Our target is a toxin from Pseudomonadota, with this sequence: MPGFRLTPDAQTDLIEIRRFTIRQWSKAQSQKYLSELQQTIRLLAETPSLGKSRPDVGPNVLSFPCSSHVIYYVVYEQQLVVFGVLHKRMVPFNHLTVREAF

Our starting binder is a nanobody, with this sequence: QVQLVETGGGSVQAGDSLTLSCAASERLINIYVMGWYRQVPGKEREPVAALSIILDRKNYADSVEGRFTISRDNAKNTMYLRMSSLKPEDTAVYYCAARNRLGGENRYAYWGQGTQVTVSS

Structure prediction before any mutation:
């Protein structure tokens, strides 16, 4: 199977999404939402070209929407690396560049 | 656990160039941000340069921008700092650092032992 990896920032994004969705809905609905995100990440690991090129974020960066969020990733040495999962209303440059500075 | 080893320090004259190396114990993509810091005795470590491995983005402190260049060689698991037009004010112990988490007091969790750079007038 194609492999994938989440950066610590992407892991935190998923934790915060879980907390938000539990507060808004229920534990069961939150789990279903997170399972959909994880299934989408597995799909992208098999077929990374499904994503949209995002040169505004960085070279070789791809994005793919899933429900109310957008998954940001790169492919490095045949491994999918997810480095952000942001709400679709967020401007990715403003939020992702803070993670990669000093 | 990531181990970082700096090399390339030494004594040079003002205006000279010097290149520092930082060898990592694992593939650089697993260390999604790396950087260089420096410290003068009695002062806090200060940032010099940072490299986002994933985004291929470089950031420099104002005091070194235009003179220093950060780069990498993925095959060797090594990051570099090419320092040009060195000044006596650049004299410090230079540390390689790697980040394994976002935010908080410990943005960088892995540090090398440091390498001394001395720039004489």
């Amino acid at each position: 199977m194609p492999g994938f990896r989440l950066t610590p920032d992407a892991q935190t994004d998923l934790i915060e999404i879980r907390r938000f969705t539990i507060r808004q809905w229920s534990k069961a609905q939150s789990q279903k939402y997170l399972s959909e995100l994880q299934q989408t990440i597995r799909l992208l690991a098999e077929t990374p070209s499904l994503g949209k090129s995002r040169p505004d974020v960085g070279p070789n960066v791809l994005s793919f929407p899933c429900s109310s969020h957008v998954i940001y990733y790169v492919v490095y040495e045949q491994q999918l690396v997810v480095f952000g999962v942001l709400h679709k209303r967020m401007v990715p440059f403003n939020h992702l560049t803070v993670r990669e500075a000093f | 656990q990531v181990q970082l080893v700096e090399t390339g320090g030494g004594s040079v004259q003002a205006g000279d160039s010097l290149t520092l190396s930082c060898a990592a114990s694992e593939r650089l993509i697993n260390i999604y941000v790396m950087g260089w810091y420096r410290q003068v005795p009695g002062k806090e470590r200060e940032p010099v340069a940072a490299l986002s491995i994933i985004l291929d983005r470089k950031n420099y402190a104002d005091s070194v921008e235009g003179r220093f260049t950060i780069s990498r060689d993925n095959a060797k698991n090594t990051m570099y700092l090419r320092m040009s037009s060195l000044k006596p004010e650049d004299t410090a112990v230079y540390y390689c650092a790697a980040r394994n988490r976002l935010g908080g007091e410990n943005r960088y969790a892995y540090w090398g032992q440091g390498t001394q750079v001395t720039v004489s007038s």

The site on the target combines strands bearing Arg5, Val74, Tyr76, Val81 and Phe83, helical positions such as Pro8 and Thr97, and a tail ending in Glu100, Ala101 and Phe102. The nanobody meets it mainly through its loops CDR1, CDR2 and CDR3. We number each chain sequentially, without an antibody scheme. Every structure and outcome here is a model's prediction, and none comes from an experiment. Each variant is built on, and compared with, the best design so far, which we call the parent sequence.

After Ser52Arg and Leu102Phe, the binder is predicted to lose affinity relative to the parent sequence. In the parent, Ser52 hydrogen-bonds to the target's Glu100, and Leu102 rests on the target's Asp9. The variant has no reliable pose. Both new side chains are larger, so crowding is plausible, but we cannot blame either alone.

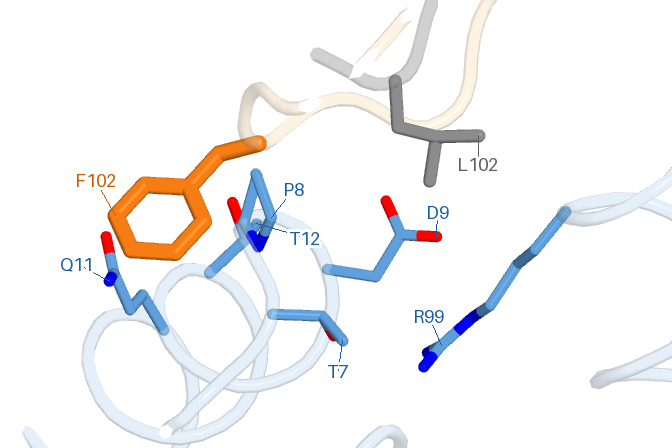
Leu102Phe is laid onto the parent's pose near target Pro8, Asp9 and Arg99, with the old side chain gray, the new one orange and target residues blue. In every panel, a dashed line is a polar contact in that particular model; some don't hold up in repeat predictions, and the text doesn't count them.

If we introduce Leu102Asn, what the model gives us is steady binding. The asparagine trades leucine's packing on target Asp9 for a backbone hydrogen bond to it, and leans on target Arg99. This CDR3 position apparently need not be hydrophobic. The parent stays.

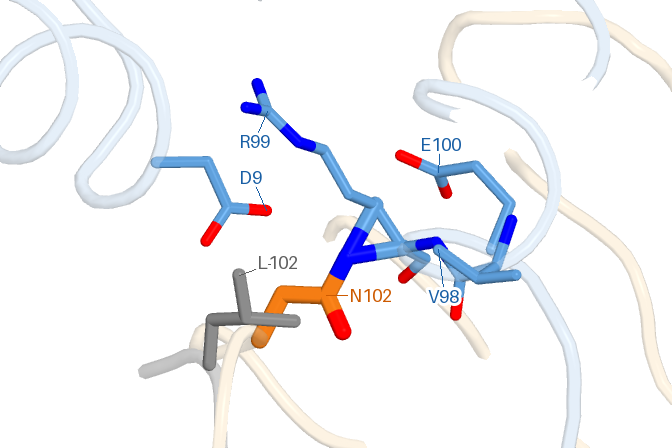
Leu102Asn is shown with target Asp9, Val98, Arg99 and Glu100.

Arg27Asn in the binder is expected to lower affinity for the target. Arg27, in CDR1, forms a salt bridge with the target's Glu77. Asparagine is shorter and uncharged, which may be why the model no longer places the binder with confidence. We keep arginine.

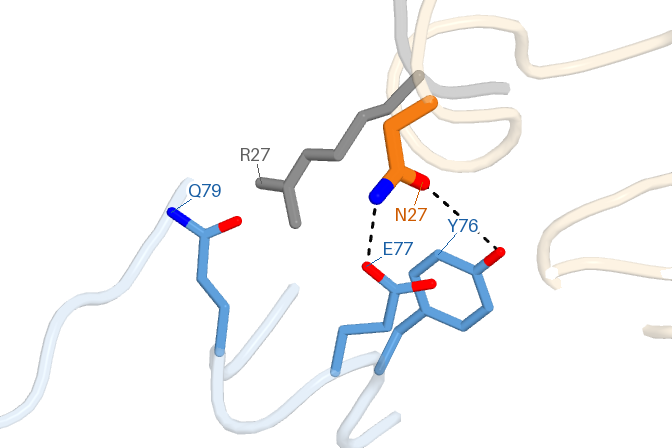
Arg27Asn is shown with target Tyr76, Glu77 and Gln79.

For Arg99Lys with Arg101Leu, both in CDR3, the predicted verdict is improved binding. The binder's Arg99 hydrogen-bonds to the backbone of target Arg99 and Ala101, whereas lysine reaches the backbone of target Phe102. Arg101 only grazes target Pro8, whereas leucine packs against target Arg5 and Thr7. Removing a positive charge near that arginine may help, though the replacements cannot be separated. Elsewhere, the binder's Ile54 loses its packing on target Val74 and Phe83. This variant becomes the parent sequence.

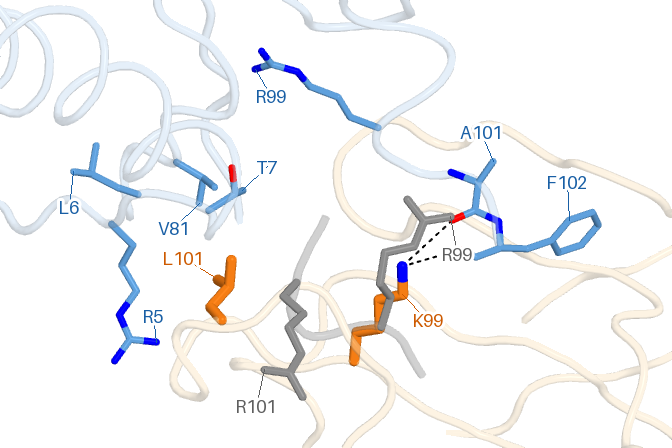
Arg99Lys and Arg101Leu are shown with target Arg5, Thr7, Arg99, Ala101 and Phe102.

After Arg57Tyr, the binder shows a large computed loss in affinity. Arg57, in CDR2, hydrogen-bonds to the backbone of target Val57 and lies against target Thr97. A rigid ring probably cannot imitate that long, flexible reach, and no dependable pose emerges.

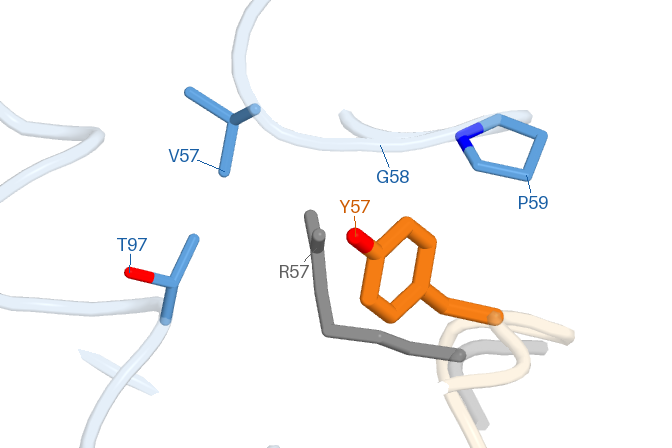
Arg57Tyr is shown with target Val57, Gly58, Pro59 and Thr97.

If we introduce Asn59Phe and Lys99Ile, we expect much looser binding. Both binder positions face the target's tail, with Asn59 against Ala101 and Lys99 bonded to the backbone of Phe102. Isoleucine's side chain cannot make that bond, and phenylalanine adds bulk. Either could be why the pose becomes uncertain.

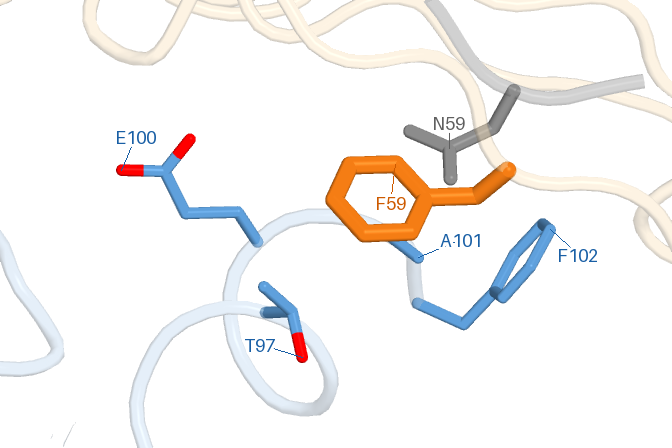
Asn59Phe is shown with target Thr97, Glu100, Ala101 and Phe102.

Tyr32Asn with Leu101Phe is expected to lower affinity. In the parent, Tyr32 covers target Pro8 and Glu100, while Leu101 sits on target Arg5 and Thr7. One side chain shrinks and the other grows, and with no trustworthy pose we cannot say which matters.

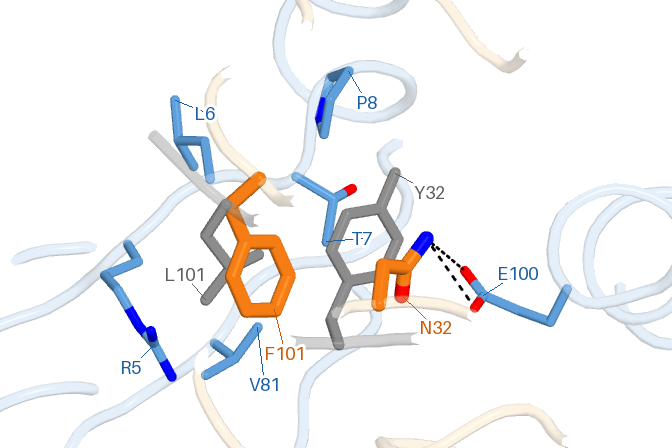
Leu101Phe and Tyr32Asn are shown with target Arg5, Thr7, Pro8 and Glu100.

For Ile54Leu, the predicted verdict is improved binding. Isoleucine at this CDR2 position only brushes the target's strands, while leucine settles against target Val74, Tyr76, Val81 and Glu100. The two are isomers, so shape is the likely reason: branching one carbon farther out seems to suit this largely hydrophobic patch. The binder's Asp56 also gains contact with target Pro59, although its Arg57 loses the bond to target Val57. We carry Leu54 forward.

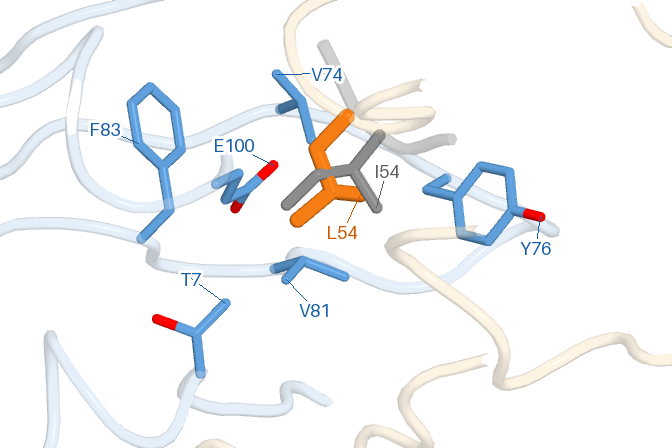
Ile54Leu is shown with target Val74, Tyr76, Val81, Phe83 and Glu100.

After Ile29Ser and Leu55Thr, the binder is predicted to lose a great deal of affinity. Ile29 hardly reaches target Tyr76, and serine makes no lasting contact. Thr55 keeps leucine's packing on target Phe83 and Glu100, and adds target Val61 and a hydrogen bond to Glu100. Meanwhile, the binder's Leu54 slips off that glutamate and its Asn59 off target Phe102. With gains alongside losses, the contacts do not explain so large a drop.

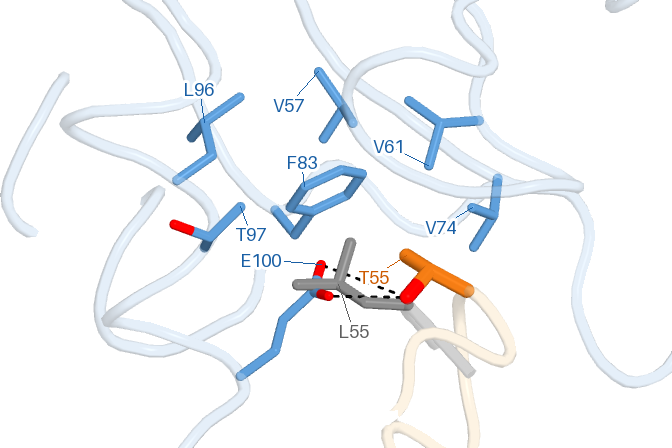
Leu55Thr is shown with target Val61, Phe83 and Glu100.

If we introduce Ile29Ser alone, the model gives us tighter binding. Serine only skims target Glu77, but the neighboring binder residue Asn30 gains a backbone hydrogen bond to it. Perhaps shedding an underused hydrophobic side chain lets CDR1 settle closer. This becomes the parent sequence, and it points to Leu55Thr as the costly replacement in the previous pair.

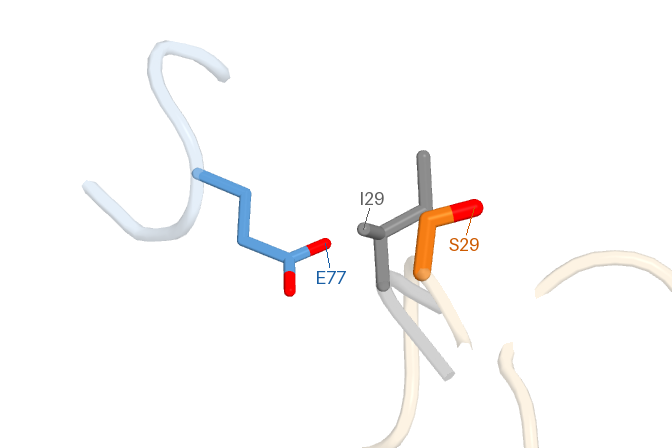
Ile29Ser is shown with target Glu77.

Asn106Pro in the binder is expected to lower affinity sharply. Asn106, in CDR3, rests on target Pro8, and proline loses that contact. The binder's Asn30 also loses its bond to target Glu77, and its Leu54 leaves target Val81. Proline restricts the backbone and lacks an amide hydrogen, so a reshaped loop may be shifting the whole binder.

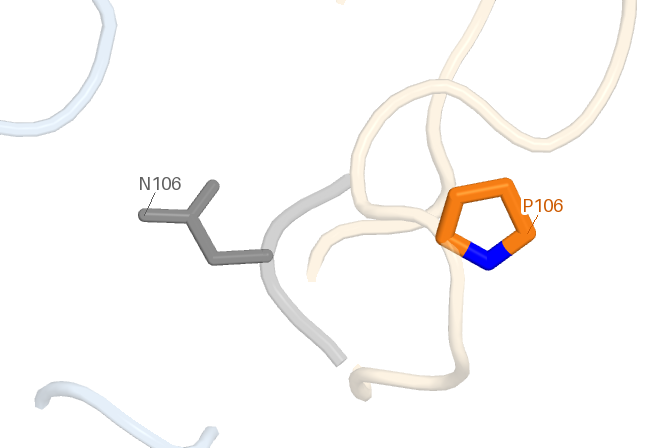
Asn106Pro is shown with the old binder laid onto the new pose, and no target residue is near enough to draw.

For Ser52Gly with Asn106Pro, the predicted verdict is much worse binding. Glycine gives up serine's hydrogen bond to target Glu100, although the backbones of binder residues 54 and 55 now bond to that glutamate. Pro106 again misses target Pro8. Since the proline is so costly alone, we learn little about glycine.

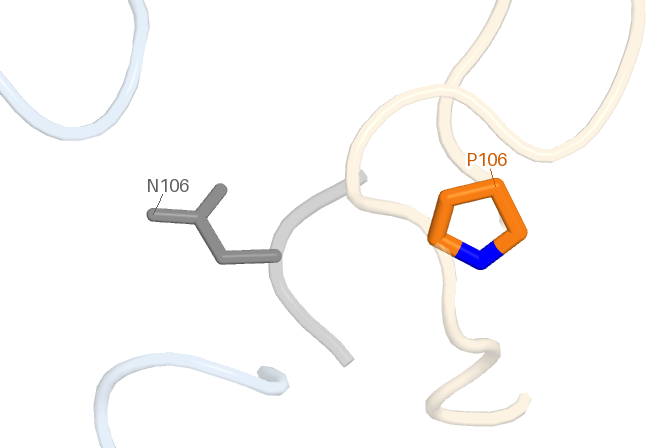
Asn106Pro is shown with the old binder laid onto this variant's pose, with no target residue in range.

After Ile53Leu and Asn106Pro, the binder shows a steep computed fall in affinity. Leu53 lies on target Tyr76 just as isoleucine does, while Pro106 scarcely meets target Pro8. The proline is the likely cause, and the conservative CDR2 replacement does not rescue it.

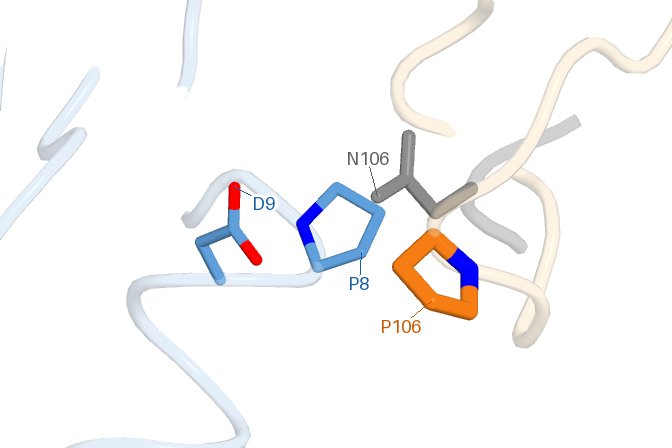
Asn106Pro is shown with target Pro8 and Asp9.

If we introduce Glu105Thr, we expect steady binding. Both side chains only graze target Pro8, so the charge at this CDR3 position seems to contribute little. The parent stays.

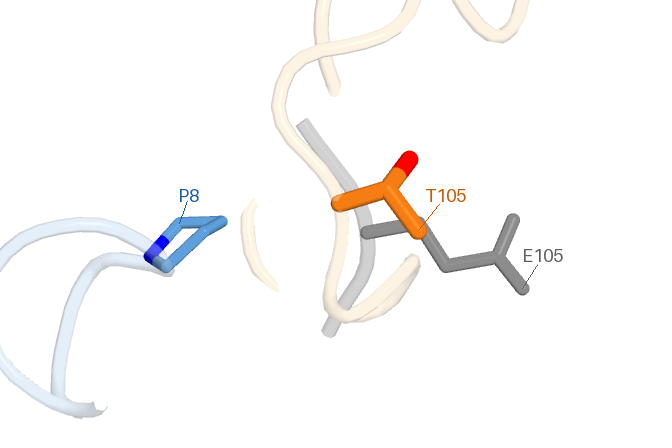
Glu105Thr is shown with target Pro8.

Tyr32Phe in the binder is expected to lower affinity. In the current parent, Tyr32 packs against target Thr7 and Glu100, whereas phenylalanine holds no persistent contact. Only a hydroxyl has gone, which suggests that tyrosine's polar tip helps seat the ring between these polar neighbors.

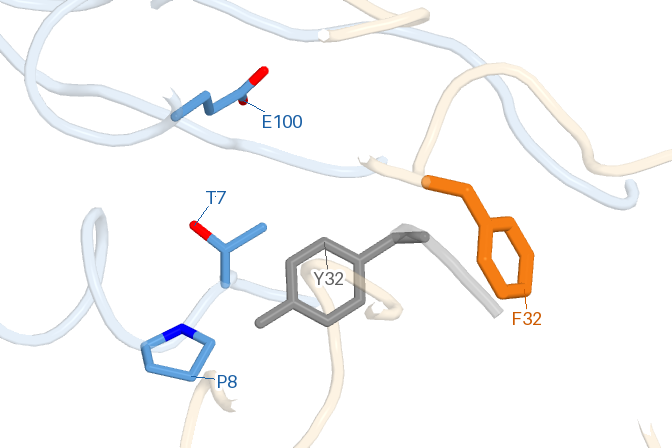
Tyr32Phe is shown with target Thr7, Pro8 and Glu100.

For Arg57Lys, the predicted verdict is much worse binding. Arginine now spans target Phe93 and Thr97, and lysine retains only Thr97. Positive charge alone apparently falls short. Taken with the tyrosine variant, this suggests the site needs arginine's length and flat guanidinium group together.

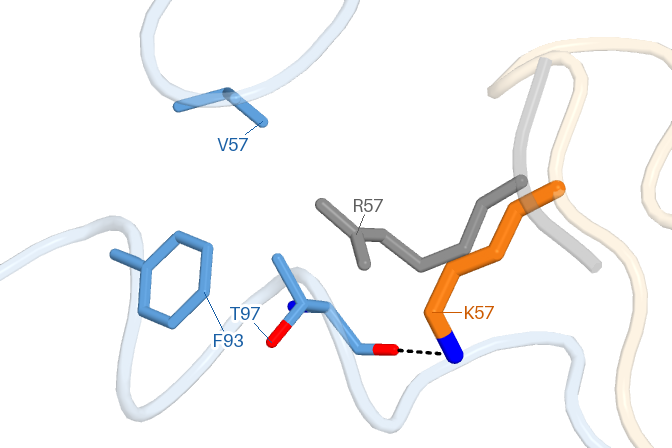
Arg57Lys is shown with target Val57, Phe93 and Thr97.

After Ile53Leu and Leu55Thr, the binder is predicted to match the parent sequence in affinity. Leu53 keeps target Tyr76, and Thr55 keeps target Phe83 while adding Val61. The binder gains contacts with target Ala101, but its Ser52 loses the bond to target Glu100. This variant differs from the earlier Thr55 variant only by Leu53, so that neighbor seems to offset threonine's cost, though the contacts do not show how. The parent stays.

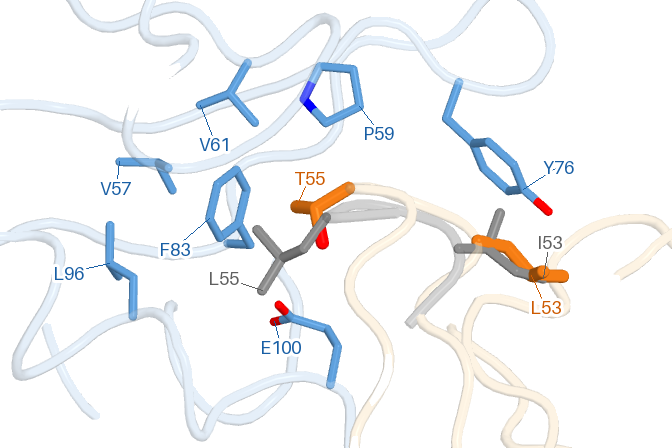
Leu55Thr and Ile53Leu are shown with target Val61, Tyr76, Phe83 and Glu100.

If we introduce Gly104Pro and Asn106Pro, the model gives us far looser binding. Position 104 loses its faint touch on target Pro8 and Gln11, and position 106 only brushes that Pro8. CDR1 also loses backbone bonds to target Tyr76 and Glu77. Loop distortion again seems likely, but we cannot isolate any effect of Pro104.

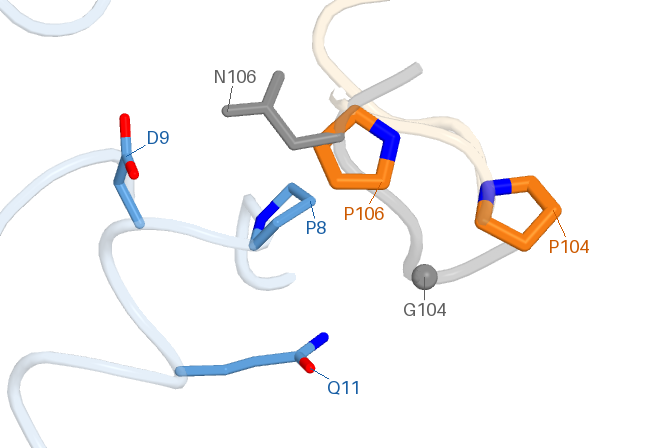
Asn106Pro and Gly104Pro are shown with target Pro8, Asp9 and Gln11.

Leu54Pro in the binder is expected to lower affinity greatly. Proline keeps target Tyr76 but abandons Val74, Val81 and Glu100, and the binder's Asn30, Ile31 and Ser52 lose hydrogen bonds. The compact ring probably both underfills the patch and bends CDR2.

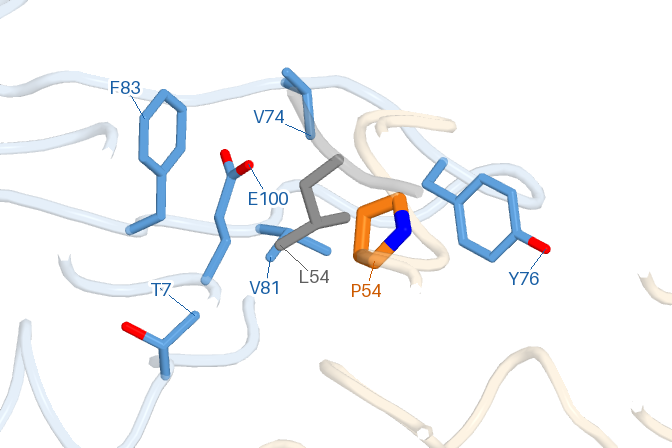
Leu54Pro is shown with target Val74, Tyr76, Val81 and Glu100.

The best design therefore carries Ile29Ser, Ile54Leu, Arg99Lys and Arg101Leu. It is predicted to bind far better than the starting nanobody, with moderate confidence in the modelled interface.

Here is its sequence: QVQLVETGGGSVQAGDSLTLSCAASERLSNIYVMGWYRQVPGKEREPVAALSILLDRKNYADSVEGRFTISRDNAKNTMYLRMSSLKPEDTAVYYCAAKNLLGGENRYAYWGQGTQVTVSS

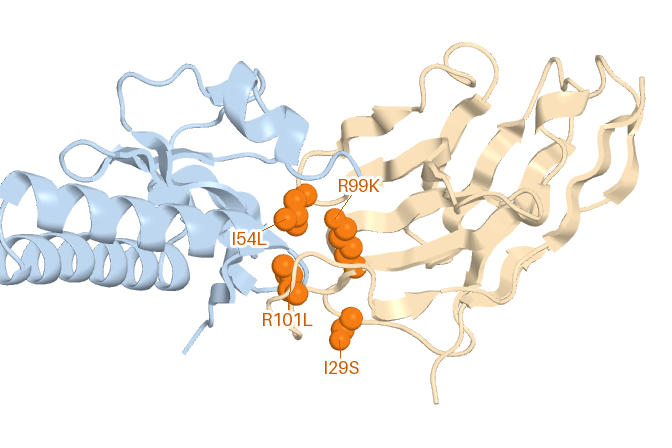
The final complex has the target in pale blue, the binder in pale orange, and side chains that differ from the start as orange spheres.

So what does this target want? In CDR2, the predictions favor leucine at 54 on the target's Val74, Tyr76 and Val81, and arginine at 57 across its Phe93 and Thr97. They also support keeping Leu55 on target Phe83, and the small, polar Ser52 bonded to target Glu100. In CDR1, they favor tyrosine at 32, arginine at 27 and serine at 29, with the neighboring backbone bonded to target Tyr76 and Glu77. In CDR3, they favor Lys99 and Leu101 as a pair, reaching the target's tail and first strand, with Asn106 on target Pro8.

Binder positions 102 and 105 appear to tolerate small polar side chains. The predictions argue against proline at 54 or 106, lysine or tyrosine at 57, phenylalanine at 32, and threonine at 55 on its own. Even the closest chemical relatives are not interchangeable in these models, so the exact shape of a side chain deserves as much attention as its class.